Student: The target is a thioredoxin domain-containing protein from Cystobacterineae, possibly just one domain of it: MPLRRDIPLFQLATEDGHERGTRKAWQRREMVVALLHANCEDCQRLHAELEALAPGWHEEEVEAFTVMMPGQPGEPVLPGALKDEQGTVTWKLSECFGRVPGTAVVAVASRFGELYGVVEVHGQPTARVLAEALEWLDLAQRQCGECSAPLWD

The starting binder is a nanobody, numbered sequentially along its chain: QVQLQESGGGLVQPGGSLRLSCAASGRTLSDYSVSWFRQAPGKEREFVAVAGRYRGLTFYADSVQGRFTVSRDDAKNTVYLQMNSLKPEDTAVYYCAIRVLEGPGDPTTYWGQGTQVTVSS

The two are predicted to dock like this:
């Protein structure tokens, strides 16, 4: 029986060594996972917007992760992003998202790790990328009606 | 089934203002992010703005940033697009849209029928 598409679990560190991962969000918070390039203007802008949203999203049971894909030595860092130096997390996430590794995307998953949607960063304005992510997040956060069996029967 | 209806379009001079409304039936808009799009003649439909489900979650296309503002009136099940400092380049049919997951398949996007905005001297 085919399994549902689930995002892989990961644990990564920021440039400063602070570790974050999907385990703390599991069963508690919907997840927004961005795979971004450090040396890309669209990705830099998107990351800044996601960082600005993160405190409010946390209050709404959403956890945002920026995974900085492997780059060339000397490239800038996305401040506060999680480094994927070996590219292992990038590869696993890209495979799950059905994209070639290196494709910049924002993905939305439920608190149970089910992938709801993948939004490509390039080819559309940053504001539209964020709007689509919000639309997917709305759907993921509403998905519980079928979890409730009739209570009174 | 959700139905979206835009209103408030019209003819306005450059520098003028209009407020568009997106009223819904069949679904409670407070549960959704509501996006505005526009389509000029001969062009592809383009994103304008989104009113996120939570207050303060709004995003705008660069071409309208600082001139357009989205807002919600959840009691009236309506979302607004306030358009200020209008330019001829803003001439288009304006649409609102929501995305709804109605079953086990992919979500459906519901579009309104559109309202014409014409900015002309």
């Amino acid at each position: 029986m085919p399994l549902r598409r689930d995002i892989p679990l990961f644990q990564l560190a920021t440039e400063d060594g602070h570790e974050r991962g999907t385990r703390k969000a599991w069963q508690r918070r919907e997840m927004v996972v961005a795979l971004l390039h450090a040396n890309c203007e669209d990705c830099q802008r998107l990351h800044a917007e996601l960082e600005a949203l993160a405190p409010g999203w946390h209050e709404e049971e959403v956890e945002a992760f920026t995974v900085m894909m492997p780059g060339q030595p000397g490239e800038p860092v996305l401040p506060g992003a999680l480094k994927d130096e070996q590219g292992t997390v990038t590869w696993k996430l890209s495979e799950c998202f059905g994209r070639v590794p290196g494709t910049a995307v924002v993905a939305v998953a439920s608190r149970f790790g089910e992938l709801y949607g993948v939004v490509e960063v390039h080819g559309q304005p940053t504001a539209r990328v964020l709007a689509e992510a919000l639309e997917w997040l709305d759907l993921a956060q509403r998905q519980c009606g079928e979890c409730s069996a009739p209570l009174w029967d | 089934q959700v139905q979206l209806q835009e209103s408030g379009g019209g003819l306005v001079q450059p520098g003028g203002s209009l407020r568009l409304s997106c009223a819904a039936s069949g679904r409670t808009l407070s549960d959704y992010s509501v996006s505005w799009f526009r389509q000029a003649p001969g062009k592809e439909r383009e994103f304008v703005a989104v009113a996120g489900r939570y207050r303060g979650l709004t995003f705008y296309a660069d071409s309208v940033q600082g001139r357009f503002t989205v807002s919600r009136d959840d009691a009236k099940n309506t979302v607004y697009l306030q358009m200020n400092s209008l330019k001829p380049e803003d001439t288009a049919v304006y649409y609102c849209a929501i995305r709804v997951l109605e079953g086990p398949g992919d979500p459906t996007t519901y579009w309104g029928q559109g309202t014409q905005v014409t900015v002309s001297s």

Where does it sit?

Tutor: Mainly on the target's helical stretch from Ala127 to Gln143. Binder Phe47, Val50 and Phe59 cover a nonpolar patch including Ala127, Ala131 and Leu134, while binder Arg53, Arg99 and Asp62 form salt bridges with target Asp138, Glu135 and Arg45, respectively. All structures and binding effects here are computed, not measured.

Student: Each trial alters the template, the best design so far. What does Arg53Leu in CDR2 do?

Tutor: It is expected to reduce affinity sharply. Besides its salt bridge, Arg53 hydrogen-bonds to target Gln141. Leucine can make neither interaction, which may be why no reliable pose emerges.

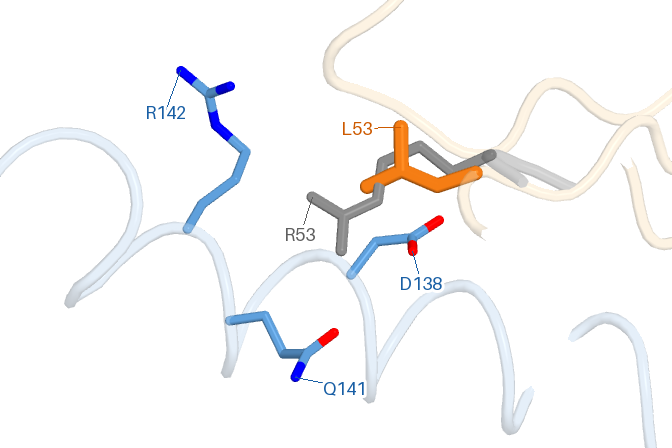
Arg53Leu near target Asp138, Gln141 and Arg142, with the old side chain gray, the new one orange and target residues blue. In every panel, a dashed line is a polar contact in that particular model; only those that persist from model to model count as bonds in the text.

Student: What about Tyr32Arg and Ser35Ala in CDR1, with Tyr54Asn in CDR2?

Tutor: The combination is computed to be very unfavorable, and its placement is uncertain. Tyr32 lies against target Arg142, Ser35 hydrogen-bonds to Glu135, and Tyr54 touches Glu60. Charge repulsion, a missing hydroxyl or a missing ring could each contribute.

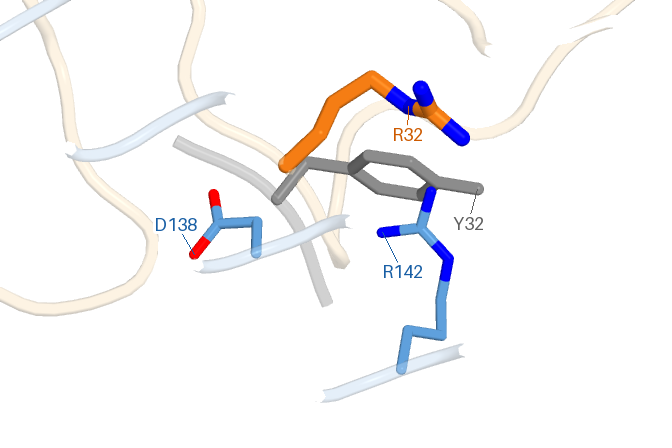
Tyr32Arg beside target Asp138 and Arg142.

Student: And Arg99Ile in CDR3?

Tutor: This is expected to be a much weaker binder, with no dependable pose. Isoleucine removes a positive charge near target Arg128, but also the salt bridge to Glu135, which probably matters more.

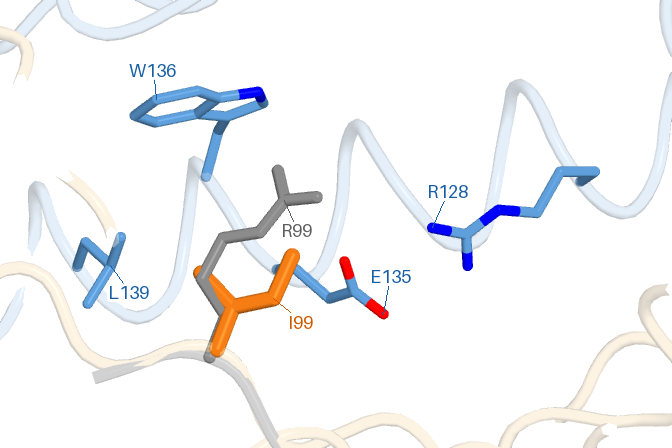
Arg99Ile, laid onto the template's pose, with target Arg128, Glu135, Trp136 and Leu139.

Student: How does Tyr32Lys fare?

Tutor: It is computed to be strongly unfavorable, leaving the pose in doubt. Like arginine, lysine replaces the ring against target Arg142 with a positive charge, so repulsion is plausible.

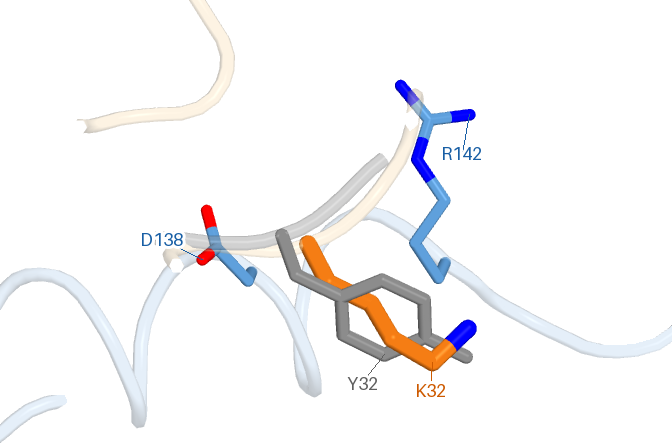
Tyr32Lys beside target Asp138 and Arg142.

Student: What happens with Leu101Pro in CDR3?

Tutor: It is expected to enhance affinity, and becomes the template. Proline keeps leucine's contact with target Leu139, but the binder shifts. Tyr54 gains a hydrogen bond to target Glu60, Arg53 meets Arg142, and Ser33 touches Glu135, while Ser33 and Ser35 lose their hydrogen bonds to Asp138 and Glu135. Proline's restricted backbone may encourage this seating.

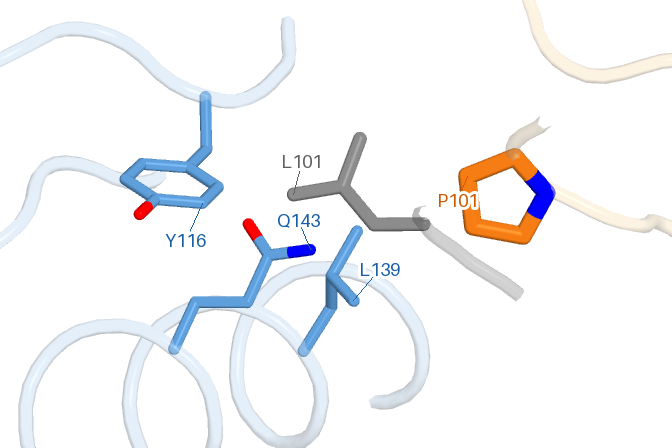
Leu101Pro with target Tyr116, Leu139 and Gln143.

Student: And Tyr54Asn on its own?

Tutor: A large drop in affinity is expected, with no trustworthy pose. Tyr54 now hydrogen-bonds to target Trp57 and Glu60 and rests against Leu134 and Leu137. Asparagine is probably too short to span them.

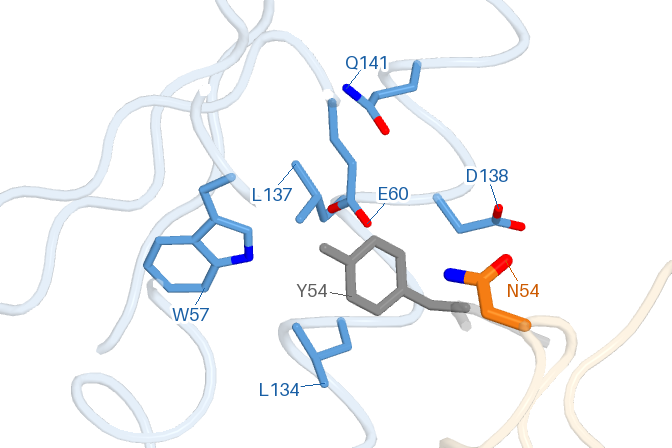
Tyr54Asn, laid onto the template's pose, with target Trp57, Glu60, Leu134 and Leu137.

Student: What about Tyr54Arg?

Tutor: That is computed to be highly unfavorable too, and the binder cannot be placed reliably. Arginine could in principle pair with target Glu60, but in this template it apparently cannot replace the ring and hydroxyl.

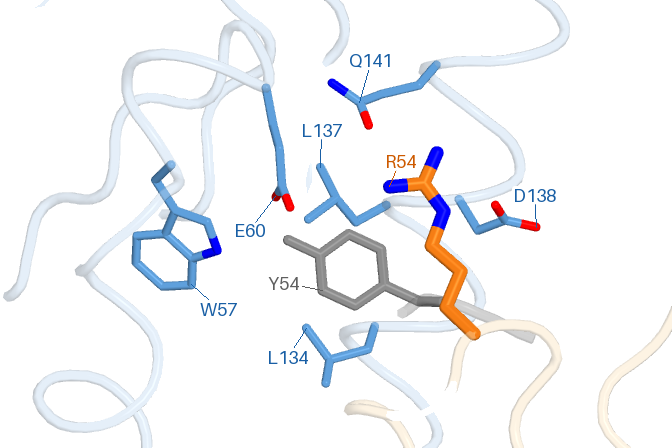
Tyr54Arg, laid onto the template's pose, with target Trp57, Glu60, Leu134 and Leu137.

Student: What does Pro107Ile in CDR3 do?

Tutor: The variant is expected to be a stronger binder, and takes over as template. Both residues lie against target Trp136. Elsewhere, binder Gly105 gains a backbone-to-backbone hydrogen bond with target Tyr116 and Phe59 contacts Ala127, while Asp31 loses a backbone hydrogen bond to Arg142. Isoleucine may let the loop adjust while keeping a nonpolar surface against the tryptophan.

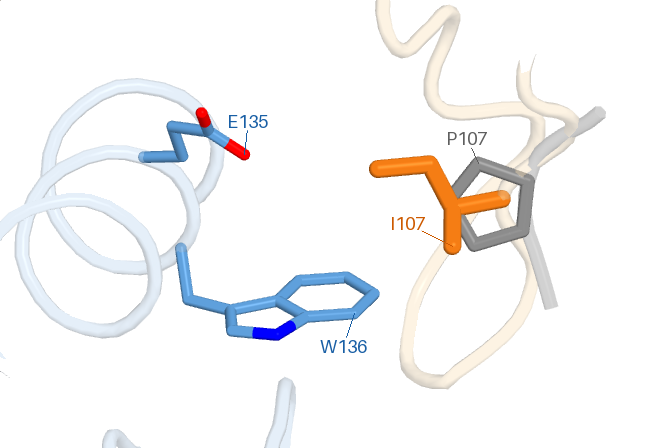
Pro107Ile beside target Glu135 and Trp136.

Student: How does Tyr54Arg do on this template?

Tutor: Again it is expected to reduce affinity greatly, without a credible pose. Tyr54 has the same partners as before, and Ile107 does not appear to compensate for replacing it.

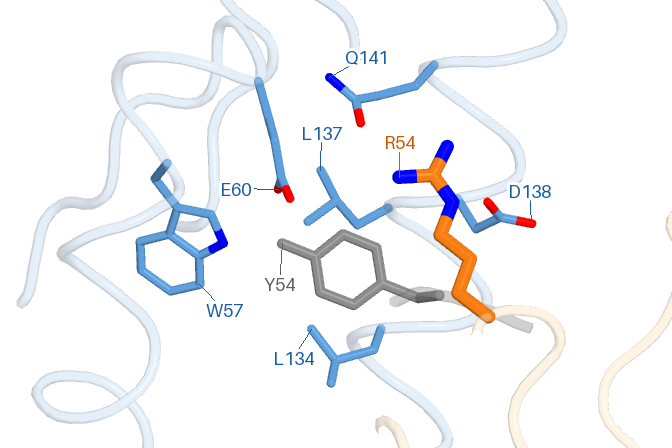
Tyr54Arg, laid onto the Ile107 template's pose, with target Trp57, Glu60, Leu134 and Leu137.

Student: And Leu57Glu in CDR2?

Tutor: It is computed to be very unfavorable, with the pose unresolved. Binder Leu57 only grazes target Leu53 and Leu134, so lost packing explains little. An unpartnered charge beside those leucines might be costly.

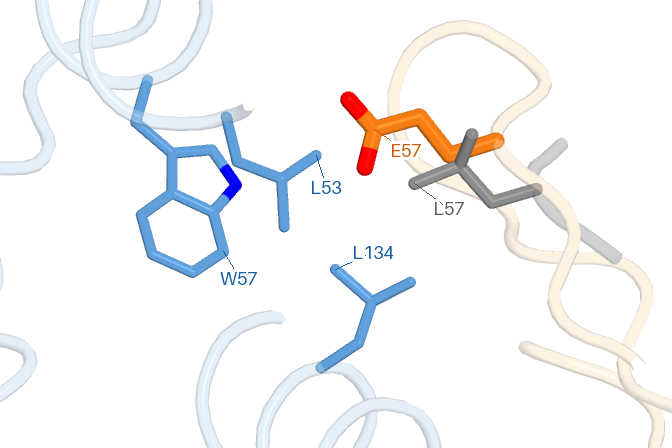
Binder Leu57Glu near target Leu53, Trp57 and Leu134.

Student: What about Pro101Leu, restoring the original residue?

Tutor: A far weaker binder is expected, with uncertain placement. Either residue can contact target Leu139, so that contact does not explain it. This template's seating may depend on the proline.

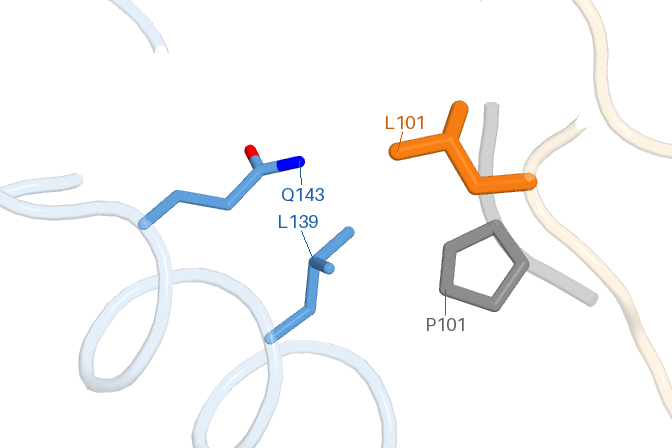
Pro101Leu, laid onto the template's pose, with target Leu139 and Gln143.

Student: And Tyr54Trp?

Tutor: It is expected to reduce affinity substantially. Tryptophan lies against target Trp57, Glu60, Leu134, Leu137 and Asp138 and hydrogen-bonds to Gln141, and binder Phe47 gains contact with Ala127. However, tyrosine's hydrogen bonds to Trp57 and Glu60 disappear, as does one from binder Arg55 to the backbone of target Leu53. Broader contact seemingly fails to repay those losses.

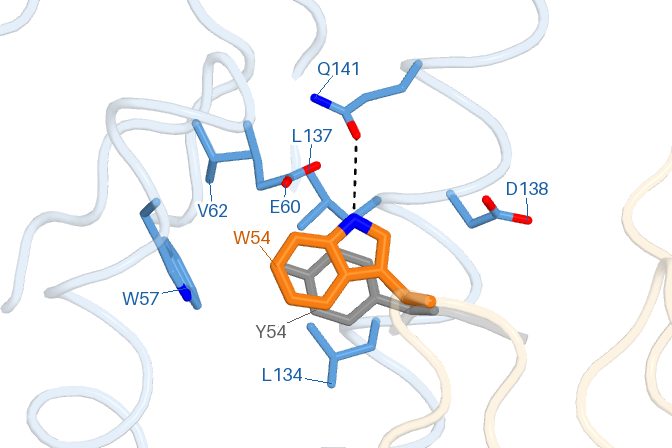
Tyr54Trp among target Trp57, Glu60, Leu134, Leu137, Asp138 and Gln141.

Student: What about Arg53Lys in CDR2, with Gly103Val and Pro104Thr in CDR3?

Tutor: Together they are computed to be strongly unfavorable, and yield no convincing pose. Arg53 pairs with target Asp138, Gly103 brushes Trp136, Leu139 and Gln143, and Pro104 rests on Glu114 and Tyr116. Lysine keeps the charge but changes its geometry, and the other substitutions could reshape the loop. Their effects cannot be separated.

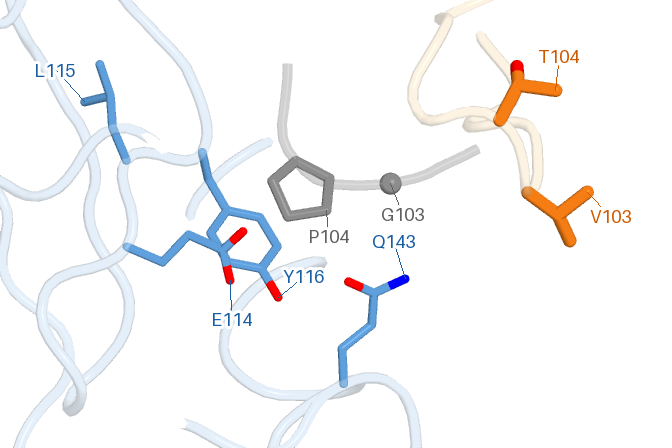
Pro104Thr and Gly103Val, laid onto the template's pose, with target Glu114, Leu115, Tyr116 and Gln143.

Student: How does Tyr54Phe fare?

Tutor: It is expected to be a much weaker binder, again without a secure pose. Only the hydroxyl is removed, suggesting that the hydrogen bonds to target Trp57 and Glu60 matter in this template.

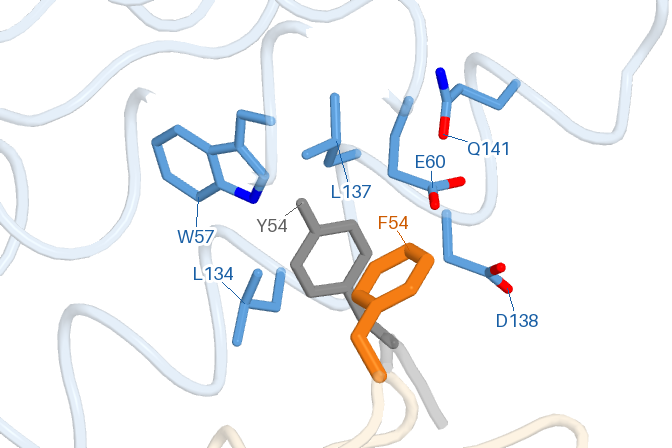
Tyr54Phe with target Trp57, Glu60, Leu134 and Leu137.

Student: And Tyr54Arg, Leu57Glu and Pro101Leu together?

Tutor: The combination is expected to enhance affinity and becomes the template, although each substitution alone is computed to be very unfavorable. The binder shifts. Arg54 touches target Glu60 and hydrogen-bonds to Gln141, giving up tyrosine's hydrogen bonds and leucine contacts. Binder Glu57 now hydrogen-bonds to target Trp57 and lies against Leu134, while Leu101 reaches Gln143 as well as Leu139.

Ser33 and Ser35 regain their original hydrogen bonds, and Arg53 leaves the like-charged target Arg142. Glu57 may take over part of tyrosine's role, but no single substitution can be credited.

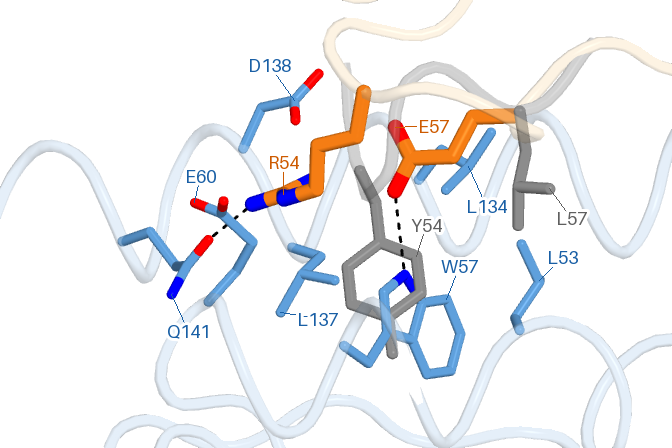
Tyr54Arg and Leu57Glu, with the old binder laid onto the new pose, near target Leu53, Trp57, Glu60, Leu134 and Gln141.

Student: Which design is best overall?

Tutor: That one, carrying Tyr54Arg, Leu57Glu and Pro107Ile relative to the start. It is expected to be a far stronger binder than the starting design, and its modelled interface is confident: QVQLQESGGGLVQPGGSLRLSCAASGRTLSDYSVSWFRQAPGKEREFVAVAGRRRGETFYADSVQGRFTVSRDDAKNTVYLQMNSLKPEDTAVYYCAIRVLEGPGDITTYWGQGTQVTVSS

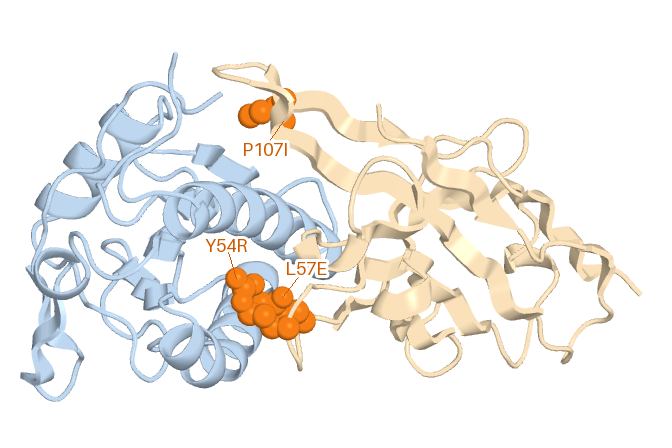
The final complex, with the target pale blue, the binder pale orange and side chains that differ from the start as orange spheres.

Student: What does this target want from a binder?

Tutor: The predictions favor arginines at binder positions 53 and 99, paired with target Asp138 and Glu135, with Ser33 and Ser35 hydrogen-bonding to the same acids. Nonpolar Phe47, Val50 and Phe59 cover the patch around target Ala131 and Leu134, though they go unvaried here. In CDR3, they favor isoleucine at 107 against target Trp136 and a nonpolar residue at 101 against Leu139.

Both favored arrangements at binder positions 54, 57 and 101 supply a hydrogen bond to target Trp57: Tyr54 with Leu57 and Pro101, or Arg54 with Glu57 and Leu101. The predictions argue against swapping just one member of the first set, replacing Arg53 or Arg99 with a nonpolar residue, or placing a positive charge at position 32 beside target Arg142.